# Mutating a nanobody against a BadM/Rrf2 family regulator

The target, a bacterial BadM/Rrf2 family transcriptional regulator: MQLNDFSDYSLRVLVYAAARPDRRCATAEVASAFGISRHHVVKVVHTLQRLGYLETTRGRGGGFQLAHAPEAIRVGDVIRQTEGTLSLVECFDDGSTCPLTPACGLKLALEEAFGAFFATLDRWTLADIIGQPRWIARARLLHPEDDHVHV

The starting nanobody (VHH): QVQLVESGGALVQPGGSLRLSCAASGFTSSDSPWRWYRQAPGKEREWVAGIVTKTGRISYEDSVEGRFTISRDDARNTVYLQMNSLKPEDTAVYYCTKIEFPSSPGPGKEYWGQGTQVTVSS

A model of the two together, with the target as the first chain:
């Protein structure tokens, strides 16, 4: 099981911004830091702004930053909003033709596992990921000139 | 009617101890982060300590680690900050915050108490 690239990039952009609460980040610096195309970073930033996780500013001195405290951003919510449909098997989808669907023991077990996956991620906020303020201070020392450390 | 009420702020001598309390009411989220902030006169507000999930993952600002202890009482919907070995630089208004997550996916909303004054001086 693998997250799609959009979800992966979204989490990286959010973590990068969470480590730098005192300034805006440019799309180019994030693209350089993670070795991903600026085009993808622009699309990710636009989507995360629309979802309410980032705020953006145009023009000179512009960029993006978190719209909320890192403690207000749950990993599970970000993944739900960026992964689209998260069905493990056909039985989860509308219009299933599985002859066992009404009483399928396999479906019940997989629903429980899927629920546990998100229950776990809902306990993780961006604050949990970036850790203590000392981690934030270290992360601020990492900027475009140090991008090989992040890759 | 979401409400956070801090209490326990006082005047104390250096090396003393205080316990702050913050009681929450009107919150609908079953689990949400608790945080303590402080603001000294003429300074920006700074984060002090937090409990980020139901599992009790706890973190502290470096200058208070080992001296302050955050804890919670889920039955009373209350968070505490035990402050030991108090120093004059700990003088500030202390704020409790709590984040409520909506039922749909999205960013949480941060709520603040009115604050309680802690003064450490001889």
């Amino acid at each position: 099981m693998q997250l799609n690239d959009f979800s992966d990039y979204s989490l990286r952009v959010l973590v990068y911004a969470a480590a730098r609460p005192d300034r805006r980040c440019a799309t180019a610096e994030v693209a350089s830091a993670f070795g991903i195309s600026r085009h993808h970073v622009v699309k990710v930033v636009h989507t995360l702004q629309r979802l309410g996780y980032l705020e953006t500013t145009r023009g000179r001195g512009g960029g993006f930053q978190l719209a909320h405290a890192p403690e207000a951003i749950r990993v599970g919510d970000v993944i739900r909003q960026t992964e689209g449909t998260l069905s493990l098997v056909e039985c989860f989808d509308d219009g299933s033709t599985c002859p066992l669907t009404p009483a399928c023991g396999l479906k019940l077990a997989l629903e429980e596992a899927f629920g546990a996956f998100f229950a776990t991620l809902d306990r993780w906020t961006l604050a949990d990921i970036i850790g203590q303020p000392r981690w934030i201070a270290r992360a601020r020392l990492l900027h475009p000139e140090d991008d090989h450390v992040h890759v | 009617q979401v409400q956070l009420v801090e209490s326990g702020g006082a005047l104390v001598q250096p090396g003393g101890s205080l316990r702050l309390s913050c009681a929450a009411s009107g919150f609908t989220s079953s689990d949400s982060p608790w945080r303590w902030y402080r603001q000294a006169p003429g300074k920006e507000r700074e984060w002090v300590a937090g409990i980020v999930t139901k599992t009790g993952r706890i973190s502290y600002e470096d200058s208070v680690e080992g001296r302050f202890t955050i804890s919670r009482d889920d039955a009373r919907n209350t968070v505490y900050l035990q402050m030991n070995s108090l120093k004059p630089e700990d003088t500030a208004v202390y704020y409790c915050t709590k984040i409520e997550f909506p039922s749909s996916p999205g960013p949480g909303k941060e709520y603040w108490g009115q604050g309680t004054q802690v003064t450490v001086s001889s």

Every structure and binding outcome here was computed, not measured. Residues are numbered sequentially along each chain, without an antibody numbering scheme.

The site spanned helices and loops in three stretches of the target: L51 to Y53, H68 to Q81, and R123 to Q132. The nanobody's CDR1 met target E71, CDR2 lay against R123, A127 and D128, and CDR3 covered the surface from G52 and Y53 across A72 to Q81. Each design was made from the best one so far, called the current lead.

## 1. P105G

Binder P105, in CDR3, rested against target D77, R80 and Q81, with a backbone hydrogen bond to Q81. Glycine here appeared detrimental to predicted binding, so the starting design remained the lead. The variant could not be placed reliably, but glycine probably sacrificed both the contact surface and the rigidity of the proline ring.

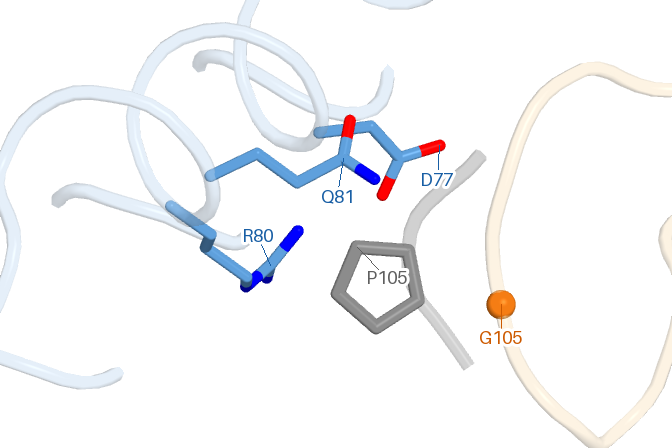
P105G with target D77, R80 and Q81; close-ups show the old side chain in gray, the new in orange and target residues in blue. The close-ups each come from a single predicted structure, whose polar contacts are dashed; the discussion ignores those that don't recur across predictions.

## 2. I99F

Binder I99, in CDR3, touched target E71 and A72. Phenylalanine seemed to help modelled binding, and this design became the current lead. F99 kept both contacts and reached target A69, suggesting that the larger ring covered more of this surface. In CDR2, binder T55 also gained contact with target W124 and a hydrogen bond to D128.

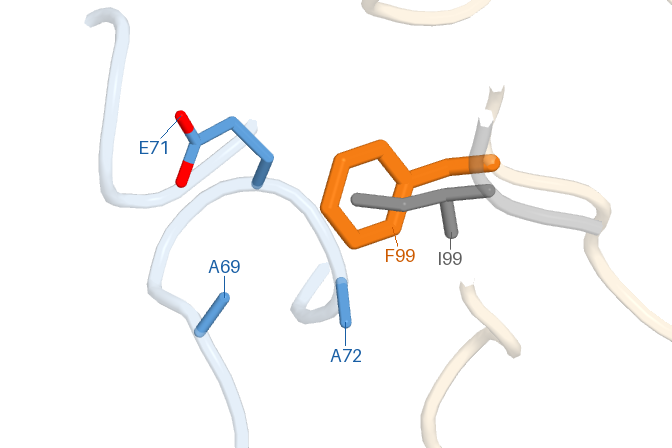
I99F with target A69, E71 and A72.

## 3. G106A

Binder G106, in CDR3, only grazed target Y53, D77 and Q81. Alanine was predicted to weaken binding greatly and was set aside. No dependable complex emerged. The loop may need a backbone shape that favors glycine, or may lack room for a methyl group.

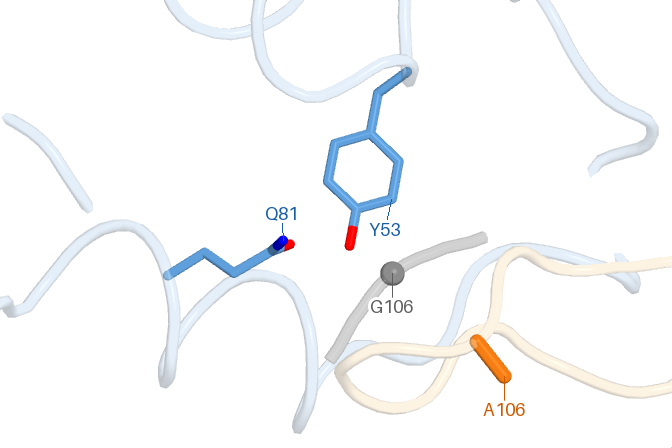
G106A beside target Y53 and Q81.

## 4. P102Y

Binder P102, also in CDR3, made only glancing contact with target R74. With tyrosine, the modelled grip loosened sharply, and the lead stood. The binding geometry was uncertain, and so slight an original contact does not explain the loss. Proline may instead have helped shape the loop.

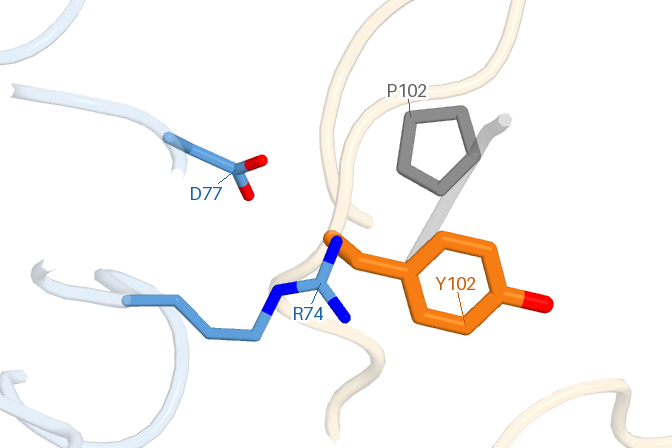
P102Y near target R74 and D77.

## 5. P105V

Branched, hydrophobic valine replaced the binder proline that lay against target D77, R80 and Q81. It appeared highly detrimental to predicted binding and was dropped. There was no reliable structure to inspect, but nonpolar bulk of similar size apparently could not substitute for the ring.

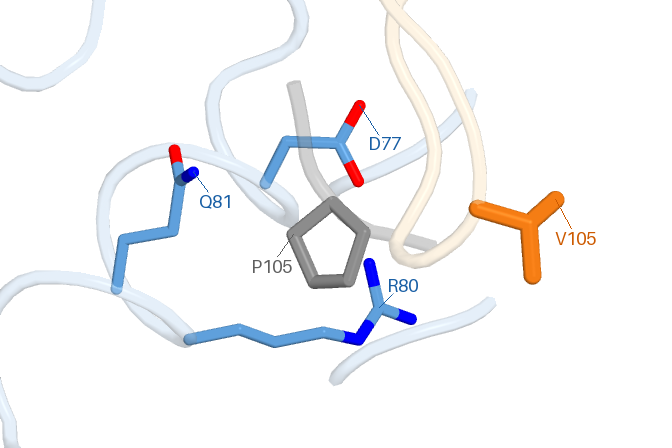
P105V with target D77, R80 and Q81.

## 6. R35F

Binder R35, in CDR1, formed a salt bridge with target E71. Phenylalanine seemed to hurt computed binding badly, so arginine stayed. The variant's placement was unresolved. A likely cost was leaving the glutamate beside an uncharged ring in place of a positive partner.

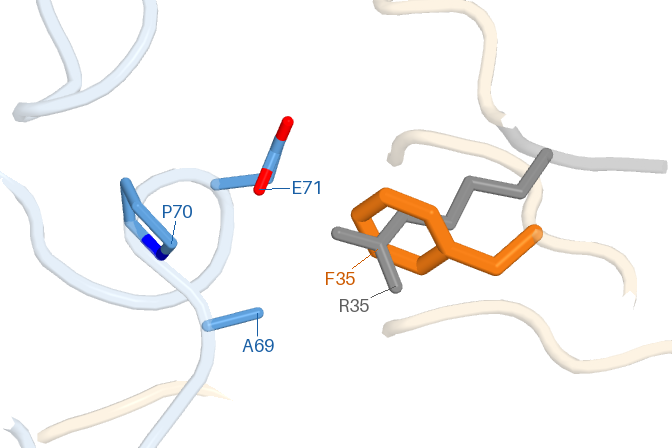
R35F beside target A69, P70 and E71.

## 7. P105L

Leucine offered a longer side chain where binder P105 met target D77, R80 and Q81. In the screen, it was predicted to weaken binding severely, leaving the lead unchanged. No trustworthy arrangement was found. Extra reach presumably did nothing to replace proline's restraint on the backbone.

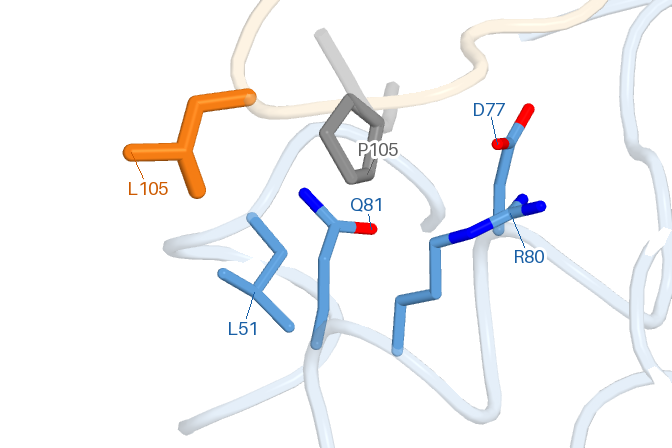
P105L among target L51, D77, R80 and Q81.

## 8. K54R

Binder K54, in CDR2, touched target R123, W124 and D128, with backbone hydrogen bonds to R123 and D128. Its positive charge also sat close to that of R123. With arginine, the predicted grip became far looser, and the mutation was discarded. New contacts could not be assigned with confidence, but a bulkier cation may have been harder to accommodate beside a target arginine.

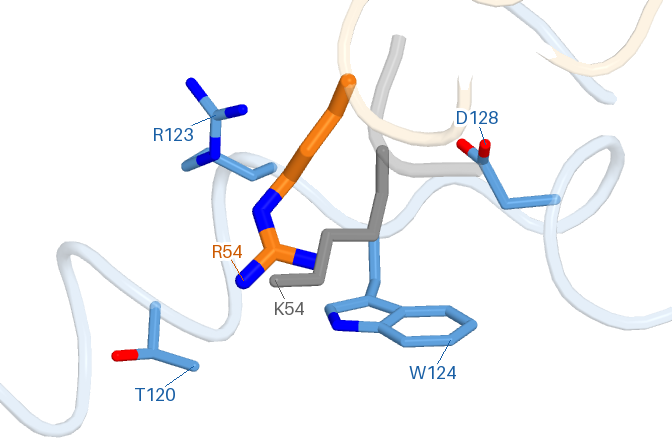
K54R with target T120, R123, W124 and D128.

## 9. P105S

Small, polar serine took the place of binder P105 against target D77, R80 and Q81. It appeared strongly detrimental to modelled binding, and proline was retained. The complex could not be modelled convincingly. Although these target neighbors are polar, a hydroxyl apparently could not compensate for losing the ring.

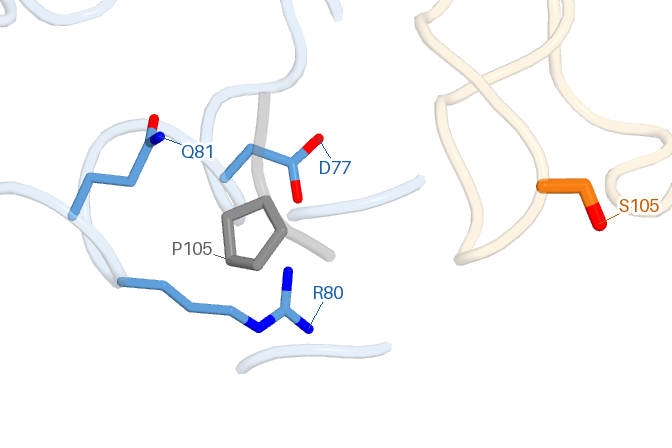
P105S with target D77, R80 and Q81.

## 10. V52N

Binder V52, in CDR2, sat against target A127 and D128. Asparagine seemed to help predicted binding and joined I99F in the current lead.

N52 no longer touched A127, but it stayed against D128 and formed hydrogen bonds to that residue and to the backbone of target R123. Its amide probably satisfied polar groups that valine could only cover. Other contacts shifted too: binder R35 now pressed against target E71, and binder T55 against R123. Binder K54 lost its W124 contact and its backbone hydrogen bond to D128, and its charge now lay near target R74 instead of R123.

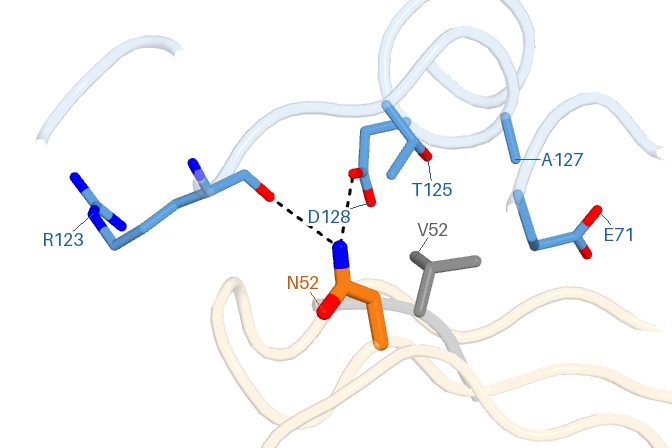
V52N with target E71, R123, T125, A127 and D128.

## 11. P107I

Binder P107, in CDR3, contacted target G52, Y53 and H68. Isoleucine was predicted to leave binding about the same and was not carried forward.

I107 kept Y53 and H68 but lost G52. Backbone hydrogen bonds appeared from binder K54 to target R123 and from binder G106 to target D77, and the K54 charge was no longer close to target R74. These changes may have balanced out.

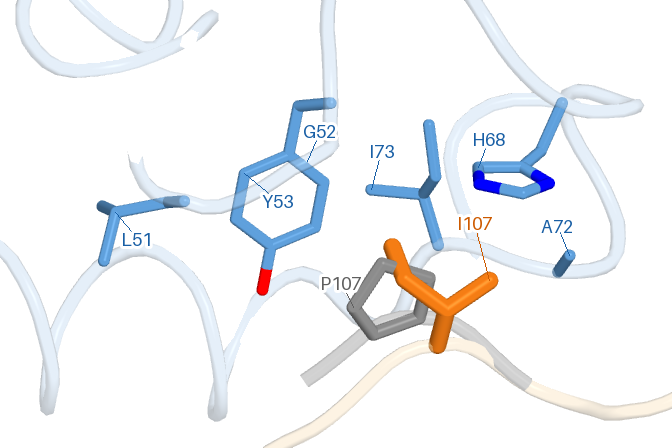
P107I among target residues including G52, Y53 and H68.

## 12. F101L

Binder F101, in CDR3, lay against target A72 and R74. The leucine variant's computed grip was much looser, so phenylalanine stayed. No credible binding geometry resulted. A flat aromatic face can lie favorably along an arginine, an interaction that leucine may have been unable to reproduce.

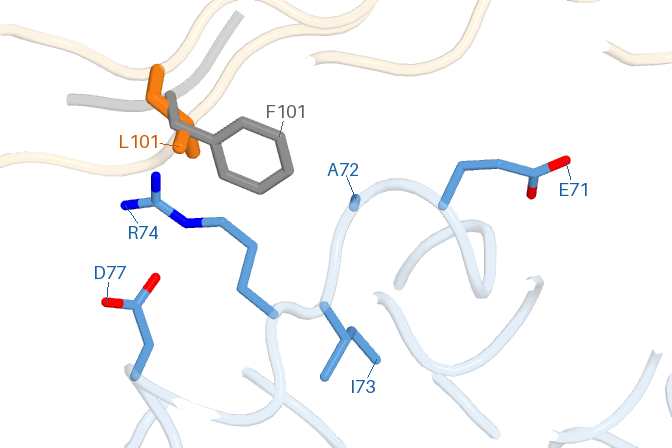
F101L with target E71, A72, I73, R74 and D77.

## 13. K54A

In the current lead, binder K54 touched target R123 and held its charge near target R74. Alanine appeared beneficial to predicted binding and was carried forward with I99F and V52N.

A54 kept the R123 contact and added a backbone hydrogen bond to it. Removing the charge probably relieved repulsion from the target's arginines, a reading that also fits the poor showing of K54R.

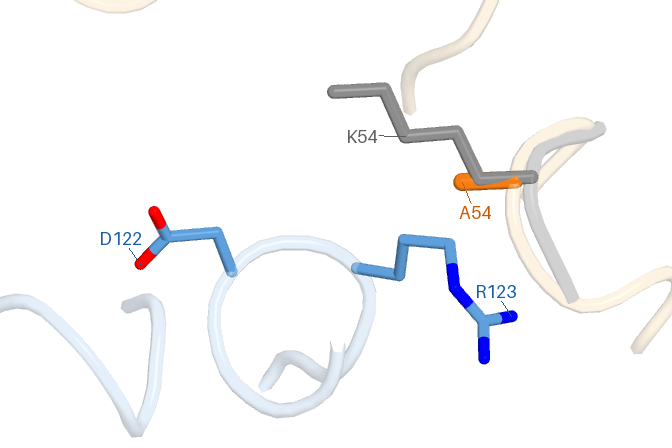
K54A beside target D122 and R123.

## 14. R57N

Binder R57, in CDR2, leaned on target D128 and hydrogen-bonded to its backbone. Asparagine seemed to make little difference to modelled binding, and the lead kept arginine. N57 also touched D128 and hydrogen-bonded to it, suggesting that a neutral polar group could do much the same job.

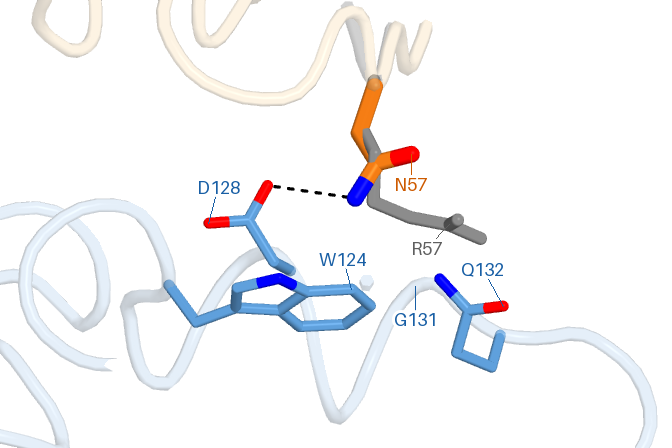
R57N with target W124, D128, G131 and Q132.

## 15. R35S

Binder R35 both rested against target E71 and formed a salt bridge with it. Serine was predicted to weaken binding and was not kept.

S35 scarcely reached E71. Binder F99 also lost target A69 and binder P107 lost target G52, although binder G106 gained a backbone hydrogen bond to target D77. With both a large and a small neutral replacement faring worse, the missing salt bridge was the likeliest shared cause.

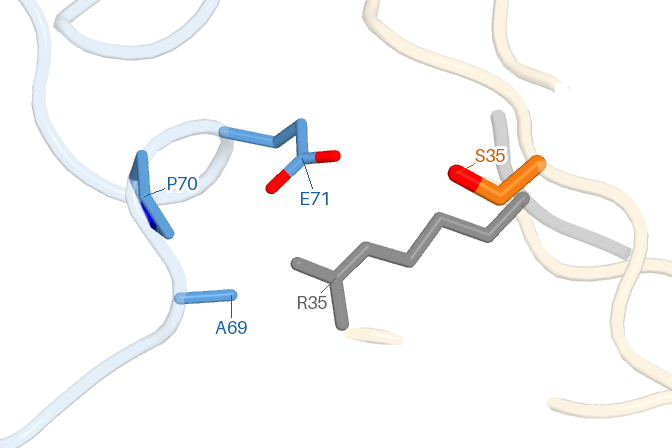
R35S beside target A69, P70 and E71.

## What this target wants from a binder

The best design overall combined V52N, K54A and I99F. It had a confidently modelled interface and was predicted to bind far better than the starting nanobody.

Its sequence: QVQLVESGGALVQPGGSLRLSCAASGFTSSDSPWRWYRQAPGKEREWVAGINTATGRISYEDSVEGRFTISRDDARNTVYLQMNSLKPEDTAVYYCTKFEFPSSPGPGKEYWGQGTQVTVSS

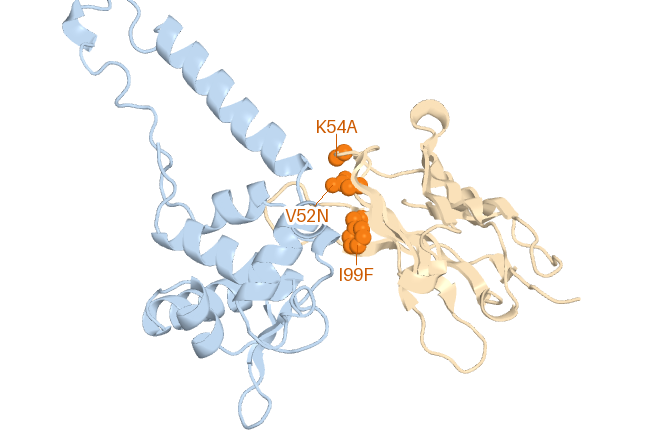
The whole final complex, with the target in pale blue, the binder in pale orange and the side chains that differ from the start as orange spheres.

Around target E71, the predictions favor a salt bridge from binder R35, together with aromatic rings at binder 99 and 101 covering target A69, E71, A72 and R74. Around target R123 and D128, they favor hydrogen-bonding side chains in CDR2: N52, T55 (never varied), and either arginine or asparagine at 57, with a small, uncharged residue at 54. In CDR3 they favor keeping P102, P105 and G106, probably for loop shape, while 107 accepts either proline or isoleucine against target Y53 and H68.

The predictions argue against removing the charge at binder 35, placing a cation at 54, exchanging the ring at 101 for leucine, or assuming that a loop proline or glycine is free to change because it hardly contacts the target.